Our target is RNA polymerase subunit sigma-70, from Eubacteriales.

Target sequence: MSHESFDTKYLSYLSGFIRKHDGKAFAELYNYTYQRVYKYAFAFLKDPYLAQDAVQEIYTSIYKNIDALKEDSLFHSWMNQIIYHICCDFSRKAGSSQNEQTDFTSDPRVLSIASEEDCFRDISDREFLAHYREALDELPFAERQAFLLRYEHDLKLEEIAVFLDCSLSTAKRHLRASKRHLAERLKSFQN

Starting minibinder sequence: SELEEEYDEALRALRRIMRKFANSDDDDDDDDDSELDRQLREVMQRVIELQRLLREEEEEDDE

Nothing here was measured experimentally; the structures and the effects on binding are all computational predictions.

## Trial 1: Positions 37 and 40

We begin with D37V+L40V, and the design scores far below the starting binder, our reference. On the binder's second helix, Asp37 makes a salt bridge with target Arg150 and a hydrogen bond to target Tyr151, while Leu40 rests against the target's Phe147 and Tyr151. With the valines, the binder cannot be placed reliably. Lost charge, shorter reach or valine's poor fit in helices could each be responsible.

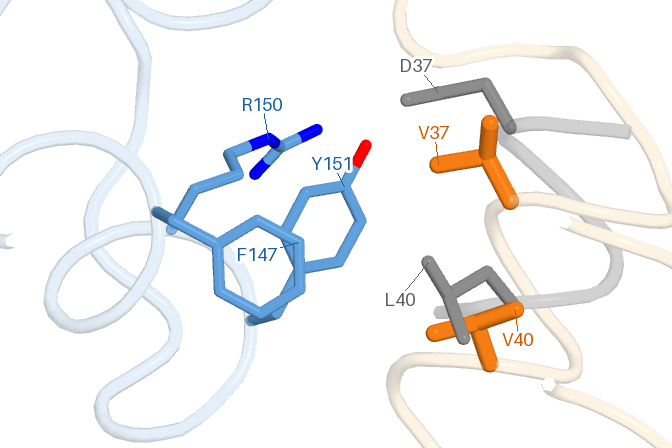
Here is D37V+L40V, with old side chains in gray, new ones in orange, and target Phe147, Arg150 and Tyr151 in blue. Only one of the repeated predictions is pictured each time, with dashes for its possible hydrogen bonds; the description keeps to bonds found in a majority of the models.

## Trial 2: Positions 19 and 37

With R19K+D37L, the modelled interface deteriorates. Binder Lys19, on the first helix, touches target Gln190 just as arginine did. Binder Leu37 still lies against target Tyr151, but can make neither the hydrogen bond nor the salt bridge. The binder also shifts, and its Arg15 loses hydrogen bonds to the target backbone. Position 37 is the likelier culprit, though the edits come together.

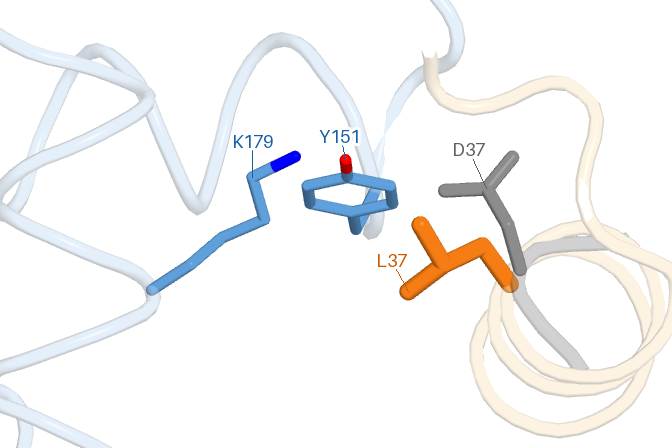
D37L appears beside target Tyr151 and Lys179, with the old binder laid onto the new pose.

## Trial 3: Position 16

Next is R16T, which scores about level with the reference. Neither arginine nor threonine makes a lasting target contact from this spot on the binder's first helix. The pose moves, but the side chain seems to matter little, and we keep the reference.

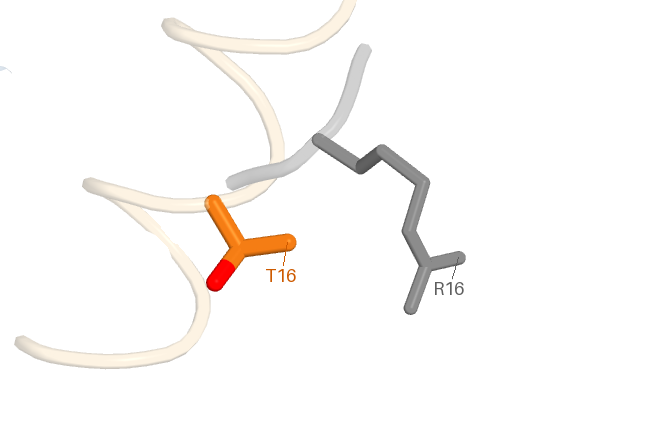
R16T is shown with no target residue near enough to draw.

## Trial 4: Positions 7 and 15

Y7W+R15H is expected to hurt badly. In the reference, binder Tyr7 leans on target Arg126. Now consider how much binder Arg15 does on the target: it hydrogen-bonds to the backbone of Ile123 and Phe189, pairs with Asp125 and lies against Phe128. Histidine, shorter and mostly neutral, probably cannot do all that. But the variant yields no trustworthy pose, and the tryptophan may share the blame.

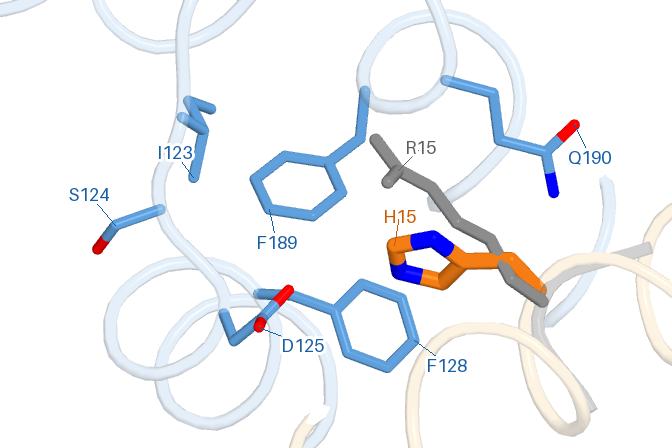
R15H is shown among target Ile123, Ser124, Asp125, Phe128, Phe189 and Gln190.

## Trial 5: Position 15

Now take R15M alone: it scores below the reference. Binder Met15 touches target Phe128 and Gln190, but the hydrogen bonds and the salt bridge are gone. As the binder shifts, its Tyr7 and Leu11 also leave target Arg126. This suggests that a long side chain is not enough here, and that arginine's charged, hydrogen-bonding tip helps hold the first helix in place.

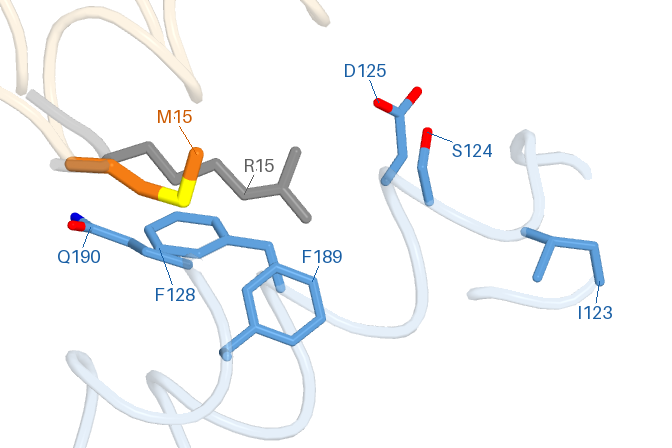
Target Ile123, Ser124, Asp125, Phe128, Phe189 and Gln190 surround R15M.

## Trial 6: Position 37

With D37Q, the modelled interface deteriorates sharply. Binder Gln37 keeps both the hydrogen bond and the packing with target Tyr151, yet the salt bridge to target Arg150 disappears and the pose changes. Because this is a single edit, we can infer that aspartate itself matters, probably by offering a compact negative charge to a basic patch of the target.

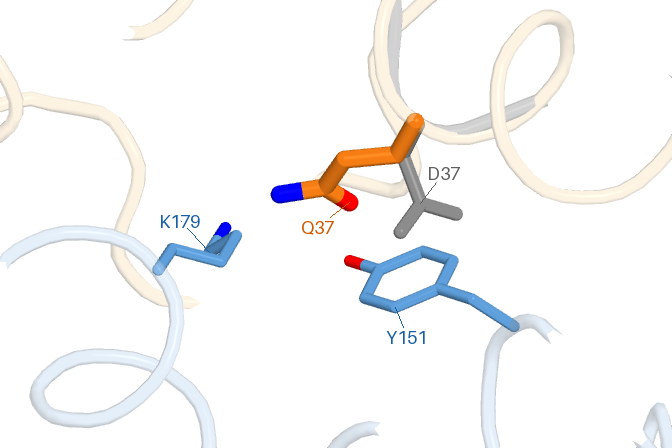
D37Q sits near target Tyr151 and Lys179, with the old binder superimposed on the new pose.

## Trial 7: Positions 8 and 41

D8E+R41Q is expected to hurt. Binder Glu8 keeps the salt bridge with target Arg126, but brings its negative charge close to target Asp125. On the second helix, binder Gln41 removes a positive charge from beside target Arg150, while trading a salt bridge with target Asp154 for a hydrogen bond. In the altered pose, binder Asp37 also loses its salt bridge. Either edit could account for the decline.

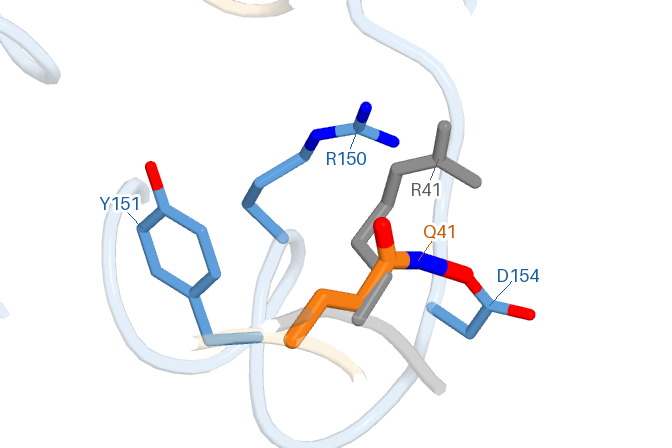
R41Q is drawn with target Arg150, Tyr151 and Asp154.

## Trial 8: Positions 11 and 40

The pair L11E+L40I scores far below the reference. Binder Leu11 nestles against the target's Asp125, Arg126 and Leu129; glutamate keeps only Asp125, whose charge should repel it. Binder Ile40 holds on to target Tyr151 but loses Phe147, and the binder's Arg15 gives up its hydrogen bonds as the pose moves. Putting acid beside acid is a plausible cause, though it is not tested alone.

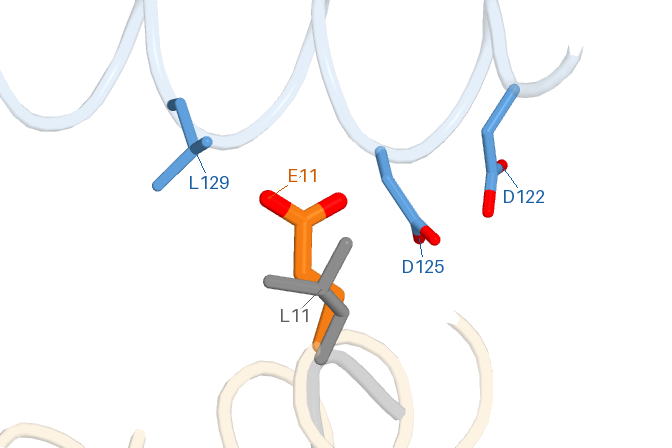
L11E is shown with target Asp122, Asp125 and Leu129, the old binder overlaid on the new pose.

## Trial 9: Position 48

When we come to I48Y, the modelled interface deteriorates. From the binder's second helix, tyrosine lies against target Glu152 as isoleucine did, and binder Met44 even gains contact with target Phe147. The contacts do not explain this result.

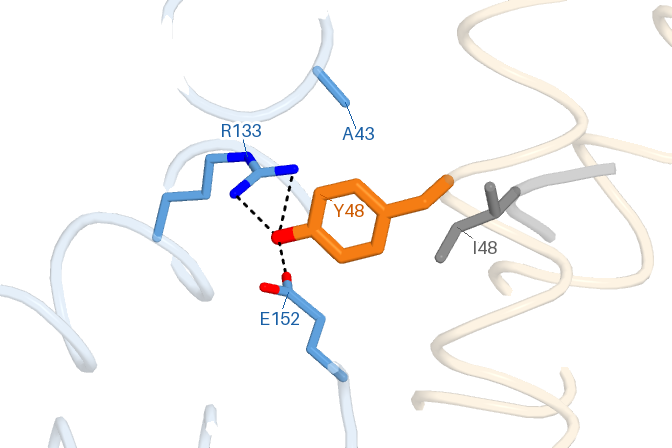
I48Y appears with target Ala43, Arg133 and Glu152.

## Trial 10: Positions 4 and 37

E4L+D37S scores below the reference. Binder position 4 only grazes target Arg126, before and after. Binder Ser37 preserves the hydrogen bond to target Tyr151 but loses the salt bridge to Arg150, which pairs instead with Asp32 in the binder's loop. As with glutamine, a neutral hydrogen-bonding group seems an incomplete substitute for aspartate.

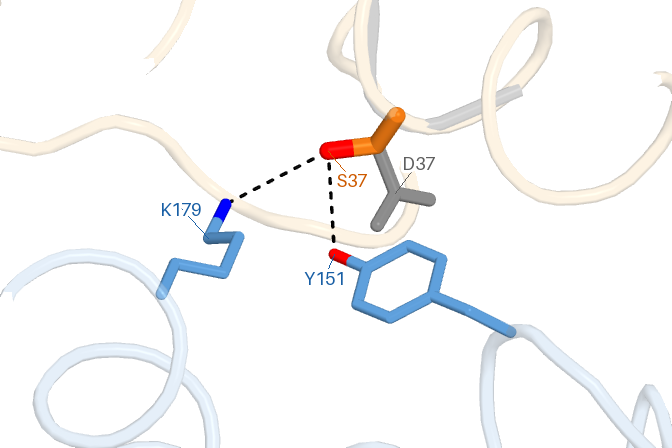
D37S is drawn beside target Tyr151 and Lys179, with the old binder fitted onto the new pose.

## Trial 11: Position 8

D8S is expected to make little difference. Binder Ser8 gives up the salt bridge with target Arg126 and merely brushes target Arg121 and Asp125. The binder shifts, and its Arg12 loses a salt bridge too. We might have guessed at a penalty, but perhaps these charge pairs contribute little overall. The starting design remains our reference.

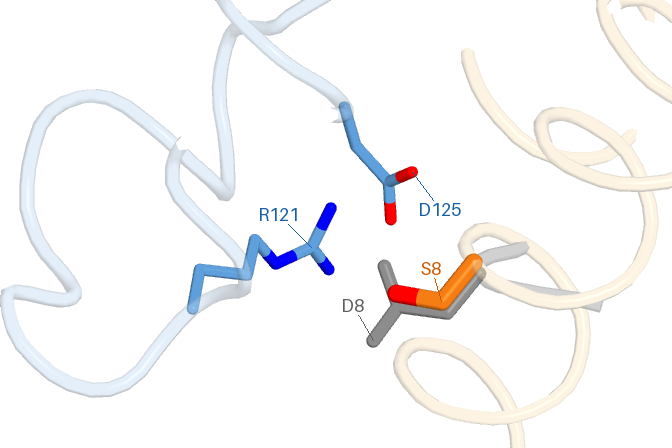
D8S is shown near target Arg121 and Asp125, with the old binder placed on the new pose.

## Trial 12: Positions 18 and 19

With M18F+R19G, the modelled interface improves. Binder Met18 sits against the target's Phe128, Leu182 and Leu186; phenylalanine keeps these and also reaches target Tyr132 and Phe147. Next door, binder Gly19 replaces arginine's packing against target Gln190 with a backbone hydrogen bond. An aromatic ring filling a hydrophobic pocket is an attractive explanation, although the gain belongs to the pair. Both edits go into the new reference.

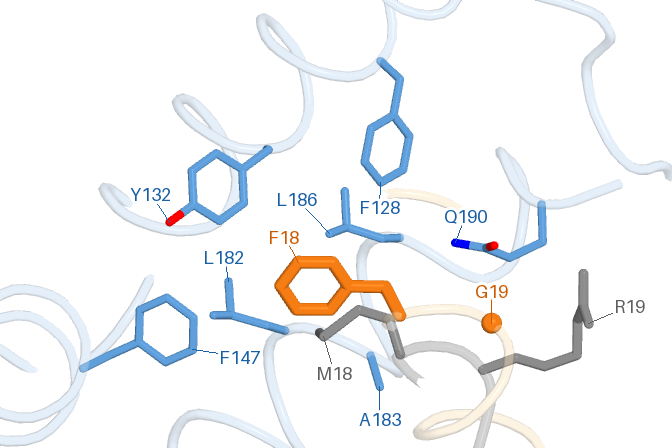
M18F+R19G is shown with target Phe128, Tyr132, Phe147, Leu182, Ala183, Leu186 and Gln190.

## Trial 13: Position 19

G19T leaves the modelled interface about as good as before. Binder Thr19 rests against target Gln190, where glycine made a backbone hydrogen bond. The exchange appears roughly even, which suggests that glycine is not essential here. Gly19 stays in the reference.

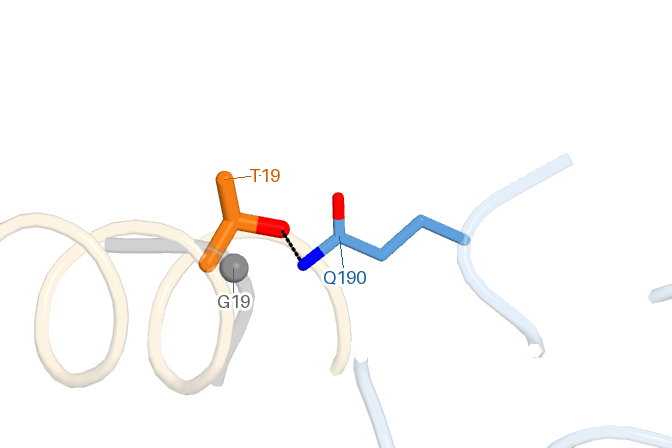
G19T is drawn next to target Gln190.

## Trial 14: Positions 28 and 32

In the binder's acidic loop, D28E+D32L scores about the same as the reference. Position 28 has no persistent target contact with either side chain, and position 32 touches target Leu157 whether it is aspartate or leucine. Making that contact hydrophobic brings no evident benefit, and neither edit is kept.

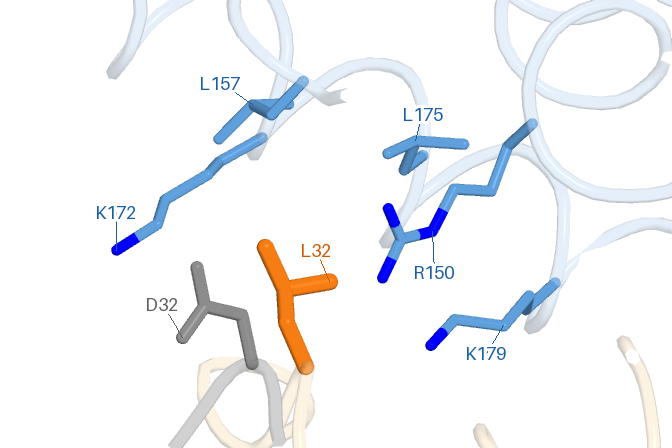
D32L appears among target Arg150, Leu157, Lys172, Leu175 and Lys179.

## Trial 15: Positions 6 and 48

E6Q+I48V is expected to help, and both edits are carried forward. Locally, we see little to explain why: binder position 6 has no stable target contact either way, and binder Val48 meets target Glu152 as isoleucine did. The gains lie elsewhere. The binder's Phe18 and Ala22 now touch target Ala183, and the backbone of its Asp30 hydrogen-bonds to target Lys179. A smaller residue at 48 may let the binder settle, which would fit tyrosine's poor showing, but we cannot separate the edits.

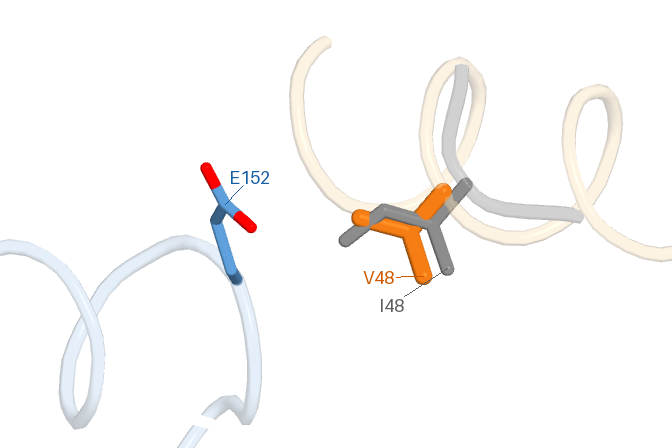
I48V is shown against target Glu152.

## Trial 16: Position 30

D30L scores above the reference and takes its place. In the binder's loop, Asp30 touched target Arg176 and formed a salt bridge with target Arg180. Leucine gives up that bridge but lies along the target's Arg176, Lys179 and Arg180, keeping the backbone hydrogen bond to Lys179. The backbone of binder Asp27 also gains a hydrogen bond to target Arg176. Remember that arginine and lysine have long hydrocarbon stems; covering them seems to be worth more here than pairing with a charged tip.

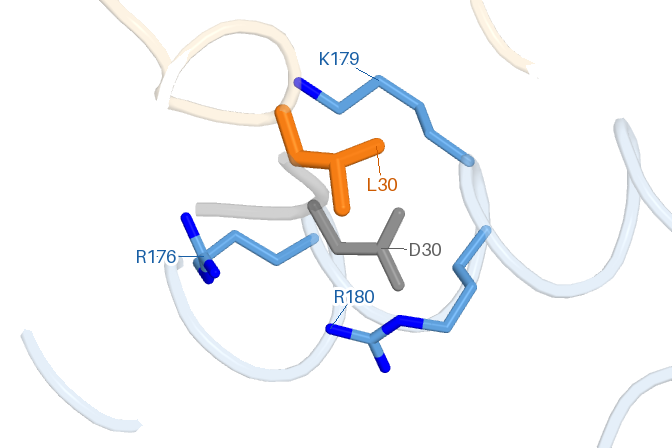
D30L is drawn with target Arg176, Lys179 and Arg180.

## Trial 17: Positions 19 and 40

With G19Y+L40Y, the modelled interface deteriorates. Both binder tyrosines find partners on the target: Tyr19 touches Phe128 and hydrogen-bonds to the backbone of Leu186 and Gln190, while Tyr40 hydrogen-bonds to Tyr132 but loses leucine's contact with Lys179. However, the binder moves, drawing its Phe18 off target Phe147 and its Leu30 off target Lys179. The added bulk may be buying new contacts at the expense of better ones.

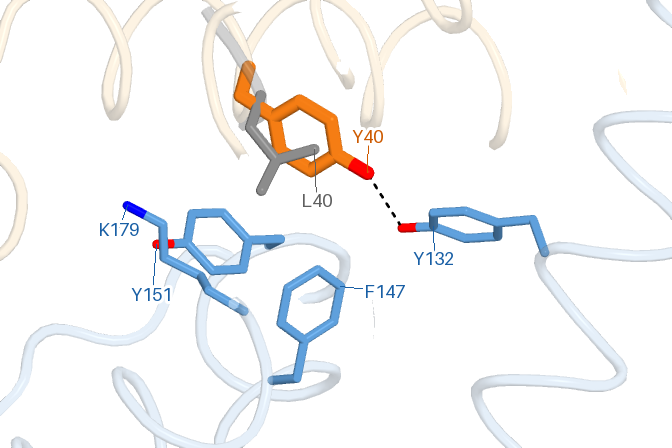
L40Y sits among target Tyr132, Phe147, Tyr151 and Lys179.

## Trial 18: Position 35

E35P is expected to hurt. Neither residue holds a target contact from this position early in the binder's second helix. Still, the pose changes: binder Phe18 leaves target Tyr132 and Phe147, and binder Leu30 loses its backbone hydrogen bond to target Lys179. Proline restricts the backbone, so it may alter how the helices and loop meet the target. We keep the reference.

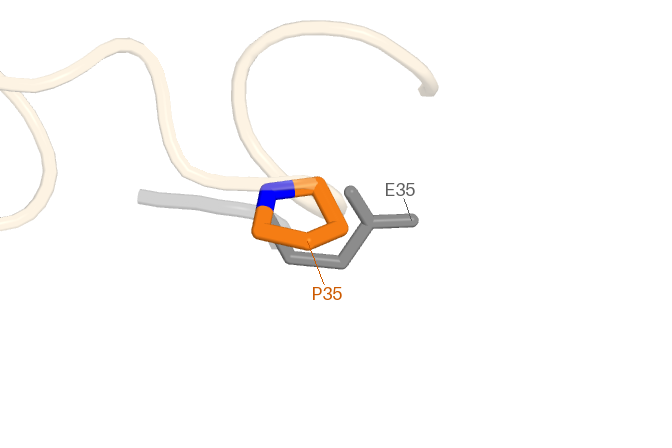
E35P is shown without target residues, since none lies close enough.

## What this target wants

The best design comes from trial 16. It carries E6Q+M18F+R19G+D30L+I48V, scores far above the start, and has a confidently predicted interface.

Final sequence: SELEEQYDEALRALRRIFGKFANSDDDDDLDDDSELDRQLREVMQRVVELQRLLREEEEEDDE

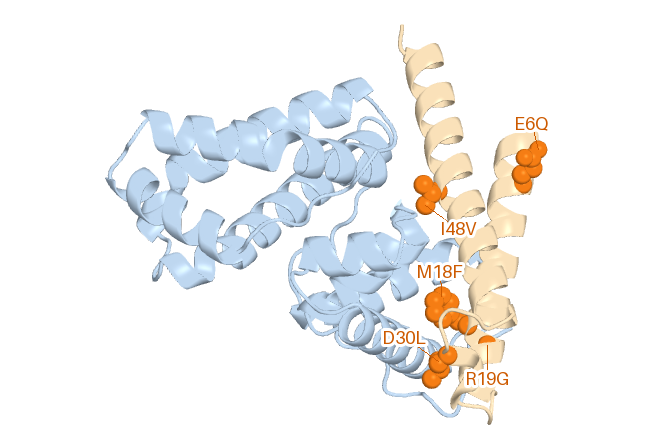
The whole final complex has the target in pale blue, the binder in pale orange, and side chains that differ from the start as orange spheres.

On the binder's first helix, the predictions favor arginine at 15, where it engages target Asp125 and the backbone of target Ile123 and Phe189. On the evidence of paired edits, they also favor leucine at 11 and phenylalanine at 18, the ring facing the target's Tyr132, Phe147, Leu182 and Leu186. Glycine or threonine serves at binder position 19, while positions 8 and 16 tolerate the small polar residues tried.

In the binder's loop, they favor leucine at 30, lying along the target's basic side chains. On the second helix, they favor aspartate at 37, which hydrogen-bonds to target Tyr151 and pairs with target Arg150 at the start and Lys179 in the final design. Binder Leu40 and Met44 cover target Phe147 and Tyr151, though the methionine is never varied, and a compact aliphatic residue appears to suit binder position 48.

Finally, the predictions argue against removing the binder's charges at 15 and 37, or introducing tyrosine at 48 or proline at 35. With less certainty, since those edits came in pairs, they also discourage an acid beside target Asp125, replacing binder Leu40, and bulk that draws binder Phe18 and Leu30 away from their partners.